The target is a DUF59 domain-containing protein from a Candidatus Bathyarchaeota archaeon.

Target sequence, possibly one domain of the protein: MRWNPSHPVCEETFKTCPLANSSMRRPLMDKDTVMEVLGKVYDPEYPLSVTELKIVEEEDIDISDEGLTVQFKPTTPYCPMGGIIGILIKYALEKKLGIPVKVKVKSGSHVQEEIFNEMLNQEDKYREILKKLEDSGILKSCVSF

Starting antibody Fv, numbered sequentially along each chain: VH: QVQLQESGPGLVKPSETLSLTCTVSGFSSGLSMDHWVRQAPGKGLEWLGVIYDDGETYYNTPFTSRLTISVDTSKNQFSLKLSSVTAADTAVYYCAREDSSSGQHWGQGTLVTVSS VL: EIVLTQSPDFQSVTPKEKVTITCRASQSIFFFLHWYQQKPDQSPKLLIKHADFLTSGIPSRFSGSGSGTDFTLTINSLEAEDAATYYCQQSVSRIYTFGQGTKLEIK

The predicted pose of the binder on its target:
């Protein structure tokens, strides 16, 4: 619809041919795209991705008119490093997809799920923790892009 | 709401086993970790160990040979056994719970004196 | 084992002054550092979780900062009720450790 050969698309809107732009709009978000990005996010304690460890599975991804939400299940319900994975997931998805992403601990999967969800939901707290992960080198070592 | 209370003998003879029980009352749901912490008179806090609600335990290194933490879910209790005690084990003993739904809770502490 | 070293061990302070207590970890603990207050004959009370998250019900004059190995507890405008011993505690390991404590007294 955005491209019509019999109706020239306004180049001045995007300075380009709209068939190349409107027909080639960024692809619709789908779960395969999300899983592909997460395949390059690694657990800080194991040399495996969050998808290989089943920390995020396809059923944990919700794509709706309200946006993208991802739930994650830490590898252990008790280790506090498990909550770091949520920060890594949110960072990787937002960086690669260019949209806000809601990340939350899968209910009942961690003893400290409430505080980790608070960290993930409060943008200023999320940014503070992200900076700490960047300064420590964890972010670069766990997100391969 | 969640309340913890330590119970057990206040006096234990050297070489015997120190045994304490923590009774948990009030609303508590979700995942939990149950801890024992002690404090010798005039000294700092010393973490002893933890039991998870799946029964797995982890002990501070100096105590791995003497310490047993266990749980009795039917009584909503968890327990500490410290074998072969000496005067150095005289302390206030605290139980504590970290709970996914209600946060962190501490008992009031109980003094255990090791003396002949 | 992760060792937490607090500084100072003891501080006598005037009411309304700013107080700073430090905690240094023997290896990186990221932000998994917690601060406790303990008054005489009382159980420890959690003040700050994860370096800078103030626990519900704790006065806003308390704040925390730091990451990695160096952490700070700050009390802005000290009050008499703040006389207590303060401990840092790490939870990055399944084996927790406490710092040796910092005792604050009011002049």
């Amino acid at each position: 619809m955005r491209w019509n050969p019999s109706h020239p698309v306004c180049e001045e809107t995007f300075k380009t041919c709209p068939l190349a732009n409107s027909s080639m709009r960024r692809p619709l978000m789908d779960k395969d795209t999300v899983m592909e990005v997460l395949g390059k996010v690694y657990d800080p304690e194991y040399p495996l991705s969050v998808t290989e460890l089943k920390i995020v599975e396809e059923e944990d991804i919700d794509i709706s008119d309200e946006g993208l939400t991802v739930q994650f299940k830490p590898t252990t319900p008790y280790c506090p490093m498990g909550g770091i994975i949520g920060i890594l997931i949110k960072y990787a998805l937002e960086k690669k997809l260019g949209i806000p992403v809601k990340v939350k601990v899968k209910s009942g999967s961690h003893v400290q799920e409430e505080i980790f969800n608070e960290m993930l939901n409060q943008e200023d707290k999320y940014r503070e923790i992200l900076k700490k992960l960047e300064d420590s080198g964890i972010l670069k070592s766990c997100v391969s892009f | 709401q969640v309340q913890l209370q330590e119970s057990g003998p206040g006096l234990v003879k050297p070489s015997e086993t120190l045994s304490l029980t923590c009774t948990v009352s009030g609303f508590s749901s979700g995942l939990s970790m149950d801890h024992w912490v002690r404090q010798a008179p005039g000294k700092g806090l010393e973490w002893l160990g933890v039991i998870y609600d799946d029964g797995e335990t982890y002990y501070n290194t100096p105590f791995t040979s003497r310490l047993t933490i266990s749980v009795d879910t039917s009584k909503n209790q968890f327990s500490l056994k410290l074998s072969s005690v000496t005067a150095a084990d005289t302390a206030v003993y605290y139980c504590a719970r970290e709970d996914s739904s209600s946060g962190q809770h501490w008992g009031q502490g109980t003094l255990v004196t090791v003396s002949s | 084992e992760i060792v937490l070293t607090q500084s100072p061990d003891f501080q006598s302070v005037t009411p309304k002054e700013k107080v700073t207590i430090t905690c240094r970890a023997s290896q990186s603990i990221f932000f998994f550092l917690h601060w406790y207050q303990q008054k005489p004959d009382q159980s420890p009370k959690l003040l700050i979780k994860h370096a800078d998250f103030l626990t519900s019900g704790i006065p806003s004059r308390f704040s925390g900062s730091g990451s990695g190995t160096d952490f700070t507890l700050t009390i802005n405008s000290l009050e008499a009720e703040d006389a207590a011993t303060y401990y840092c505690q790490q939870s990055v390991s399944r084996i927790y450790t406490f710092g040796q404590g910092t005792k604050l007294e009011i002049k």

All structures and outcomes below are computed predictions, and none has been measured in the laboratory.

## Round 1

Heavy-chain L31F with heavy-chain D53S is predicted to be severely harmful. In the starting design, L31 in CDR-H1 rests against target P77, H110 and V111, while D53 in CDR-H2 only grazes target Y78. The variant cannot be placed reliably on the target. A rigid ring may fit these target loops less well than leucine, but the two effects are not separated.

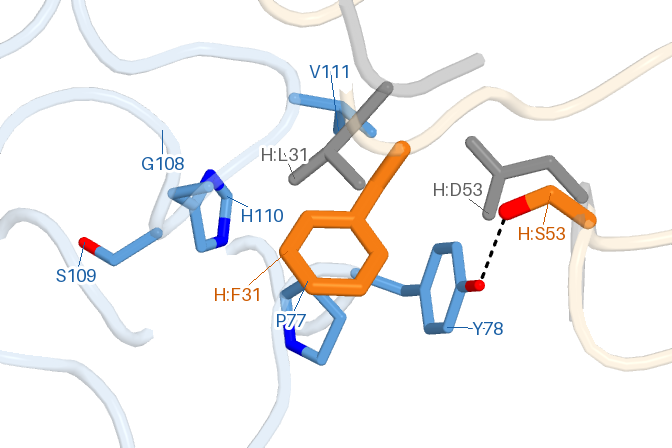
Heavy-chain L31F and D53S near target P77, Y78, H110 and V111, with old side chains in gray, new ones in orange and target residues in blue. These views use one predicted model apiece and draw its polar contacts as dashes; the text follows the consensus of the predictions, so the two can differ.

## Round 2

Pairing heavy-chain S100L with light-chain F32N is predicted to be very harmful. S100 in CDR-H3 lies against target V111, their backbones hydrogen-bonded, and F32 in CDR-L1 covers target P80, M81, I84 and F116. No dependable complex emerges after substitution. Asparagine plausibly covers that nonpolar patch poorly, and leucine may crowd the close approach of the backbones.

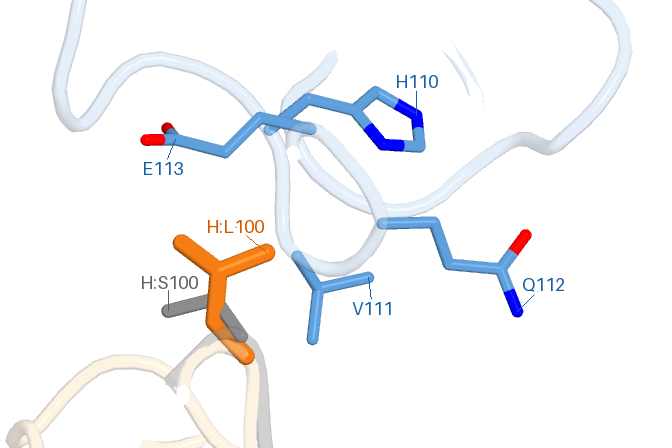
Heavy-chain S100L, overlaid on the incumbent's pose, beside target H110, V111, Q112 and E113.

## Round 3

Heavy-chain D53Y and light-chain S91Y are together predicted to be highly harmful. Both original residues make only marginal contact, D53 with target Y78 and S91, in CDR-L3, with target P80. The variant's binding geometry is uncertain, so contacts cannot explain the loss, although one or both sites may lack room for tyrosine.

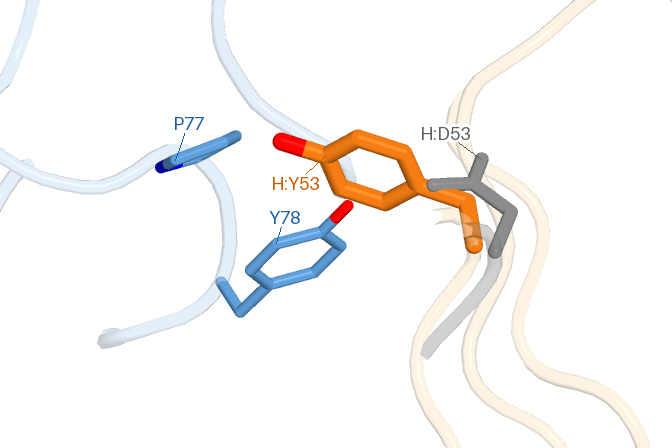
Heavy-chain D53Y, superposed on the incumbent's pose, next to target P77 and Y78.

## Round 4

For heavy-chain M33D with heavy-chain Y52R, the predicted effect is strongly harmful. M33 in CDR-H1 contacts target Y78 and V111, and Y52 in CDR-H2 leans on the same tyrosine. The variant has no well-defined placement. Both substitutions bring charge to a largely nonpolar contact, where shedding water would probably be costly.

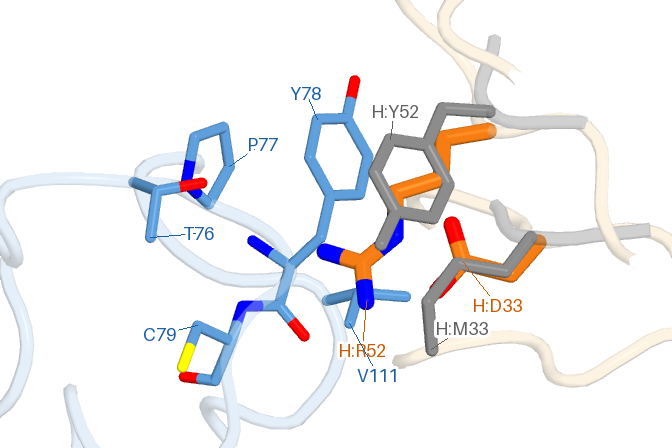
Heavy-chain Y52R and M33D, overlaid on the incumbent's pose, with target P77, Y78, C79 and V111.

## Round 5

Heavy-chain L31I plus heavy-chain S100L is predicted to be severely harmful. In the incumbent, both positions converge on target V111, with L31 also reaching target P77 and H110. Neither new side chain can be located with confidence. The target's valine may need a particular shape around it, which added hydrophobicity alone does not supply.

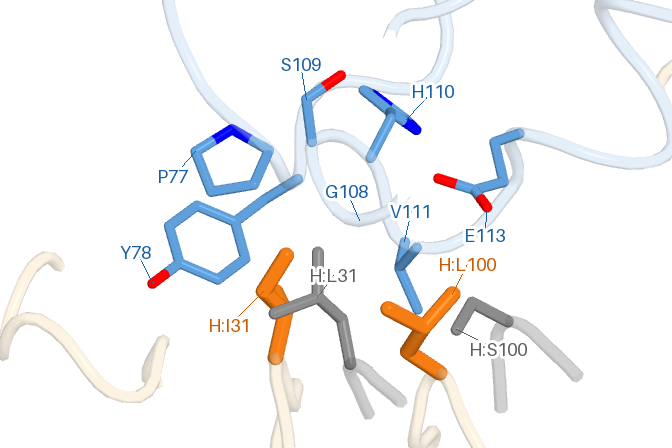
Heavy-chain L31I and S100L around target P77, Y78, H110, V111 and E113.

## Round 6

The heavy-chain substitutions L31Y and M33G are predicted to be very harmful. The original leucine and methionine jointly cover target P77, Y78, H110 and V111, whereas the variant yields no trustworthy arrangement. Tyrosine adds bulk, and glycine removes a side chain and loosens the backbone, so either could disturb CDR-H1. The starting design remains the incumbent.

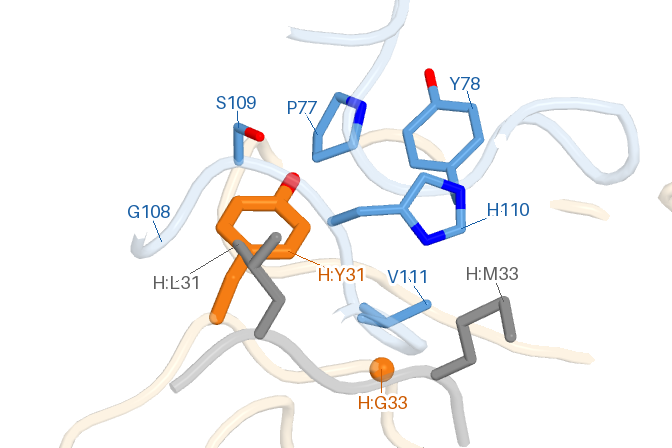
Heavy-chain L31Y and M33G facing target P77, Y78, H110 and V111.

## Round 7

Combining heavy-chain D53S with light-chain V92F is predicted to be helpful. Where aspartate only brushes target Y78, serine forms a hydrogen bond to it. In CDR-L3, a valine that scarcely reaches target P80 gives way to a phenylalanine lying against target M81, a favorable partner for an aromatic ring. Heavy-chain L31 also gains contact with target Y78.

Either substitution could account for the gain, and both pass into the new incumbent. The tolerance of D53S here suggests that L31F is the likelier liability in round 1.

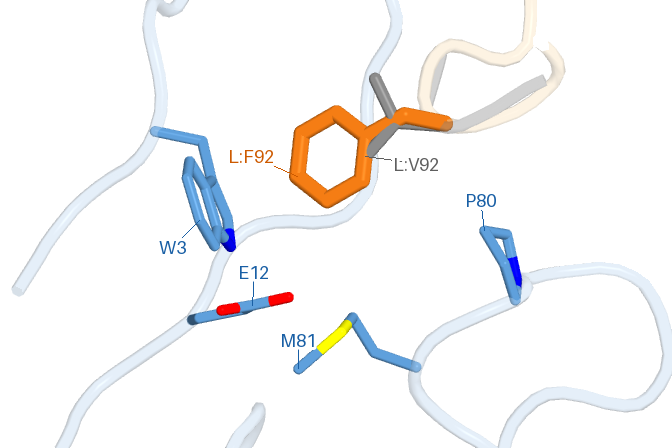
Light-chain V92F, with the old binder overlaid on the new pose, among target W3, E12, P80 and M81.

## Round 8

Heavy-chain L31I with heavy-chain S100F is predicted to be highly harmful relative to the new incumbent. There, L31 spans target P77, Y78, S109, H110 and V111, and S100 sits against target V111. The variant lacks a reliable pose. As in rounds 2 and 5, a larger residue at heavy-chain position 100 accompanies the loss, which suggests limited space.

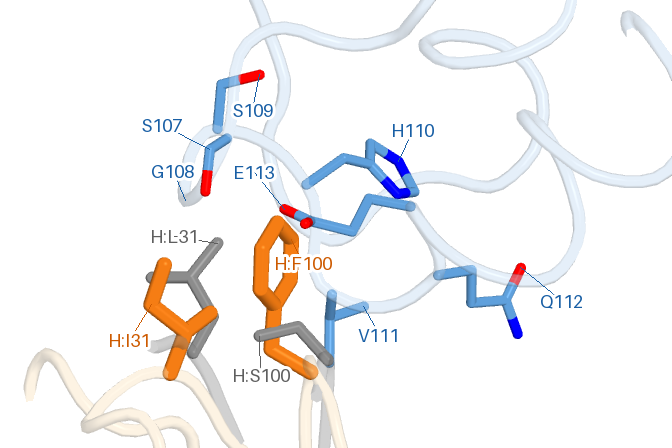
Heavy-chain L31I and S100F, superposed on the incumbent's pose, along target S107 to E113.

## Round 9

Together, heavy-chain D54M and light-chain F53Q are predicted to be strongly harmful. D54 in CDR-H2 engages target Y78 through packing and a backbone hydrogen bond. F53 in CDR-L2 lies across target I115, E118, M119 and K125. The new contacts cannot be assigned reliably, but glutamine may be a poor replacement for a broad ring on this helical surface, and methionine may unsettle CDR-H2.

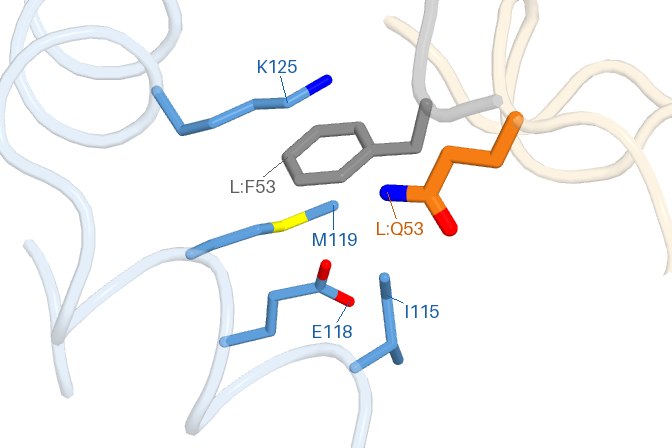
Light-chain F53Q opposite target I115, E118, M119 and K125.

## Round 10

The prediction for heavy-chain S32R with heavy-chain M33D is severely harmful. S32 lies at the fringe of target Y78 and V111, while M33 presses directly against them. No convincing complex is obtained. M33D also features in round 4, so a carboxylate seems ill suited to this nonpolar site, though each time an added arginine could share responsibility.

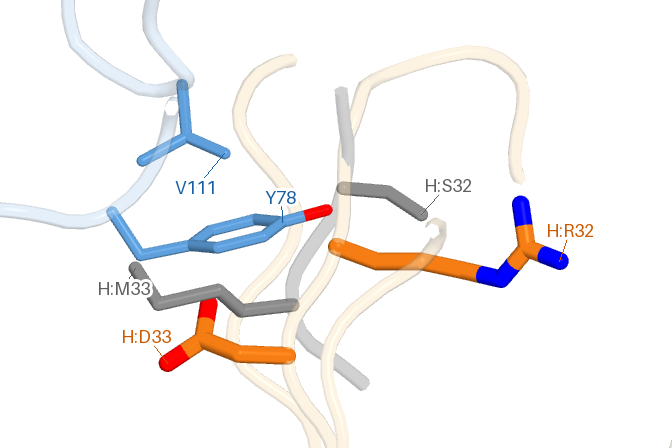
Heavy-chain M33D and S32R beside target Y78 and V111.

## Round 11

Heavy-chain L31K with light-chain F92P is predicted to be harmful. Lysine keeps the leucine's contacts with target P77, Y78, S109, H110 and V111, presumably through its aliphatic stem. Proline gives up the phenylalanine's contact with target M81 and merely skims target P80.

Elsewhere, heavy-chain S100 reaches target E113 and light-chain F30 reaches target K132, without offsetting the loss. The missing ring is a plausible cause, but the lysine's charge may also contribute.

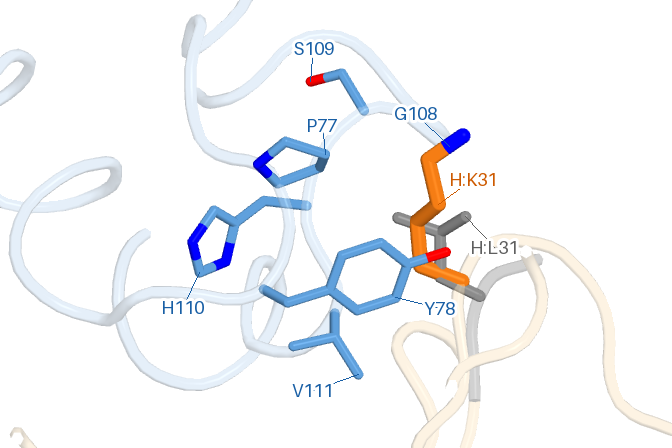
Heavy-chain L31K against target P77, Y78, S109, H110 and V111.

## Round 12

Introducing light-chain K49W and light-chain S93F is predicted to be harmful. Framework K49 hardly meets target I115, whereas tryptophan settles onto target I115, E118 and M119. Position 93 makes no persistent target contact as either residue.

Meanwhile, light-chain F53 loses target I115 and E118 and picks up I129, and light-chain D52 loses a salt bridge to target K125. The tryptophan appears to compete for surface that F53 already covers, so its new contacts may come at a neighbor's expense.

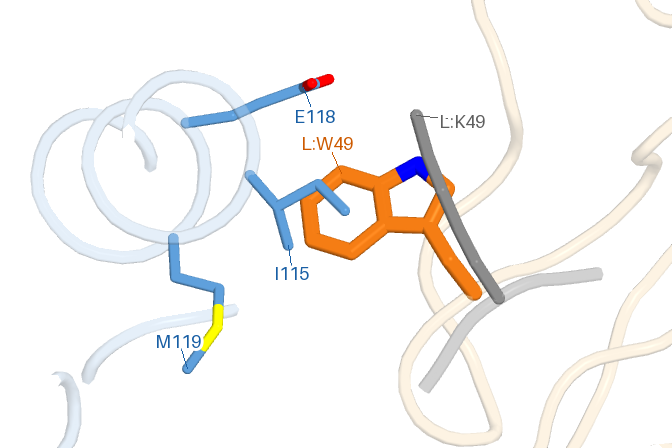
Light-chain K49W next to target I115, E118 and M119.

## Round 13

Heavy-chain S53G with light-chain R94A is predicted to be harmless, leaving the design essentially level with the incumbent. Glycine still hydrogen-bonds to target Y78, using its backbone. In CDR-L3, alanine drops the arginine's faint contact with target V9, and light-chain F30 gains contact with target S136.

Neither original side chain seems essential, and a small residue may be enough at heavy-chain position 53. These substitutions are not carried forward.

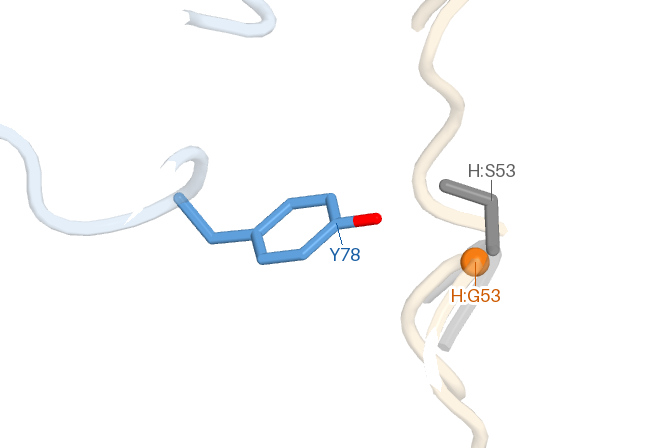
Heavy-chain S53G beside target Y78.

## Round 14

With light-chain F53H and light-chain R94A, the predicted effect is harmful. Histidine retains target I115 and E118 and hydrogen-bonds to the latter, but lacks the phenylalanine's contacts with target M119 and K125. Alanine again forfeits the slight contact with target V9. The pose shifts, separating heavy-chain L31 from target Y78, light-chain F31 from target I84, and light-chain H50 from target M119.

Because R94A is tolerated in round 13, F53H is the more probable cause. A new hydrogen bond apparently does not repay the loss of nonpolar coverage.

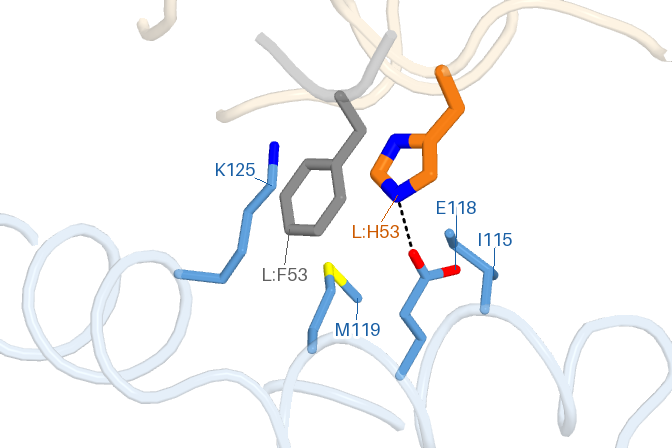
Light-chain F53H with target I115, E118, M119 and K125.

## Round 15

Heavy-chain S32Y with light-chain F30I is predicted to be strongly helpful. Tyrosine, like the serine before it, makes only glancing contact with target Y78 and V111. In CDR-L1, the incumbent's F30 rests on target I138, whereas isoleucine engages both M81 and I138. The backbone of light-chain framework G66 also gains a hydrogen bond to target K132.

The smaller, branched side chain may let the light chain seat more closely, and tyrosine may support CDR-H1. These modest contact changes do not fully explain so large a gain, and neither substitution is tested alone. Both enter the incumbent.

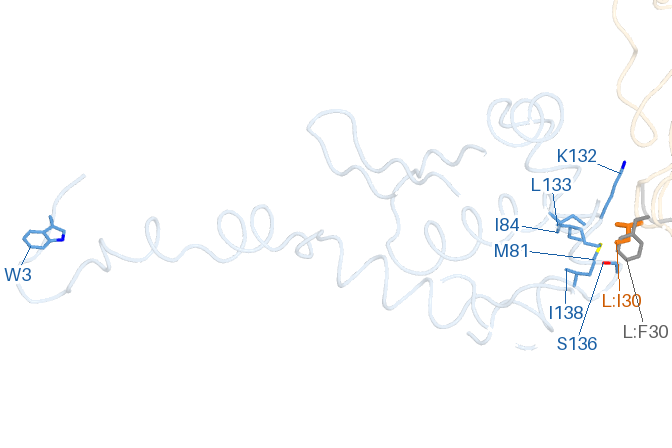
Light-chain F30I among target M81, I84, K132, L133, S136 and I138.

## Round 16

The light-chain pair F31Y and R94Y is predicted to be very harmful. F31 in CDR-L1 nestles among target I84, M119, I129 and K132, and tyrosine keeps all but K132. At position 94, a light touch on target T76 and C79 becomes firmer contact with C79. Heavy-chain L31 loses target Y78.

The contact changes are small for such a loss. One possibility is that the hydroxyl of light-chain Y31 is poorly accommodated in a mostly hydrophobic pocket.

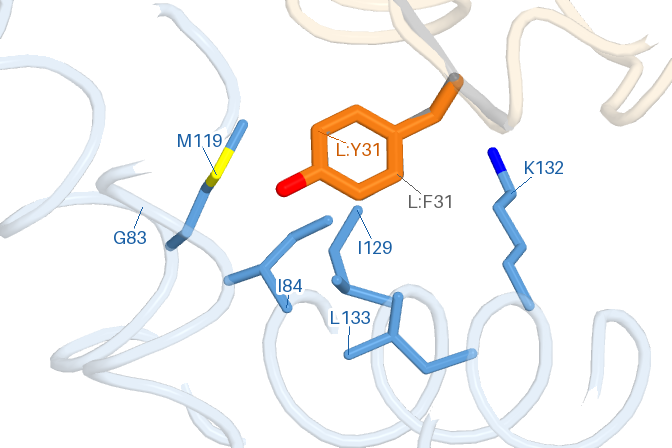
Light-chain F31Y surrounded by target I84, M119, I129, K132 and L133.

## Round 17

Heavy-chain L31I alongside light-chain R94Y is predicted to be harmful. Isoleucine preserves contact with target P77, Y78, S109 and V111 but loses H110. The arginine's marginal contacts with target T76 and C79 disappear, and this time tyrosine finds no stable partner. Light-chain F53 gains target I129.

Branching nearer the backbone may keep isoleucine from following the target loop as leucine does, although R94Y could also contribute. The incumbent is retained.

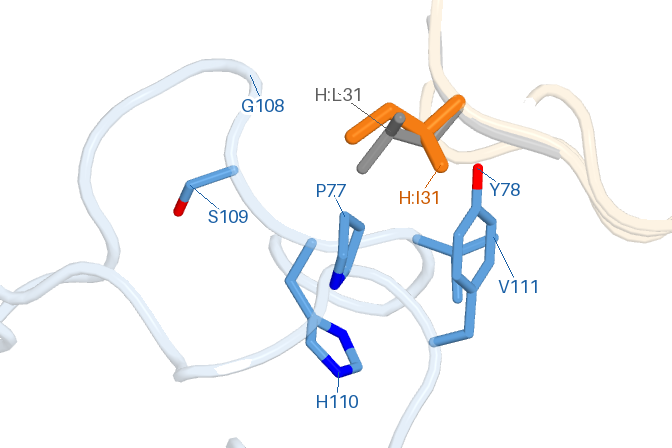
Heavy-chain L31I near target P77, Y78, S109, H110 and V111.

## The final design and the target's preferences

The best design is that of round 15, carrying heavy-chain S32Y and D53S and light-chain F30I and V92F. It is predicted to be far better than the start, and its interface is modelled with confidence.

Final sequence: VH: QVQLQESGPGLVKPSETLSLTCTVSGFSSGLYMDHWVRQAPGKGLEWLGVIYSDGETYYNTPFTSRLTISVDTSKNQFSLKLSSVTAADTAVYYCAREDSSSGQHWGQGTLVTVSS VL: EIVLTQSPDFQSVTPKEKVTITCRASQSIIFFLHWYQQKPDQSPKLLIKHADFLTSGIPSRFSGSGSGTDFTLTINSLEAEDAATYYCQQSFSRIYTFGQGTKLEIK

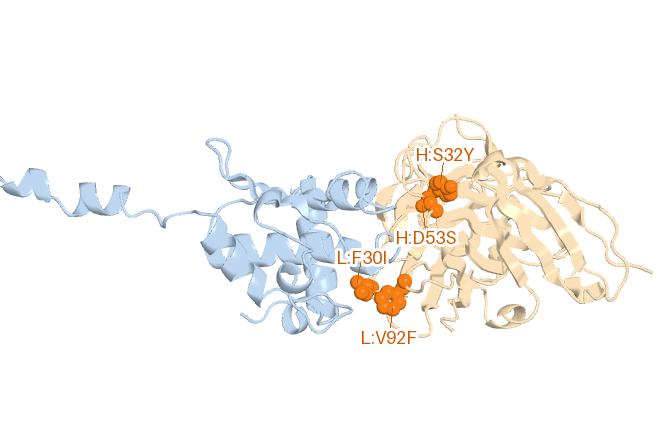
The whole final complex, with the target in pale blue, the binder in pale orange and the side chains that differ from the start as orange spheres.

On the target loops around Y78 and V111, the predictions favor closely fitted, uncharged packing from heavy-chain L31, M33 and Y52, with a small residue such as serine at heavy-chain position 100. Hydrogen bonds complete this region: heavy-chain D54 and a serine or glycine at heavy-chain position 53 engage target Y78, and heavy-chain E98 engages target Q112. Heavy-chain Y32 belongs to the favored combination despite little direct contact.

On the target helices, the predictions favor hydrophobic coverage. Light-chain I30, F32 and F92 gather around target M81, light-chain F31 sits among target I84, M119 and I129, and light-chain H50 and F53 cover target I115 and M119. At the edge, target K132 takes a salt bridge from light-chain D52 and a backbone hydrogen bond from light-chain G66.

Because every substitution is tested in a pair, advice on single positions is an inference. The predictions disfavor replacing heavy-chain L31, placing aspartate or glycine at heavy-chain position 33, and enlarging heavy-chain S100. They also argue against more polar replacements for light-chain F31, F32 and F53, and against bulky additions that displace a neighbor already in contact with the target.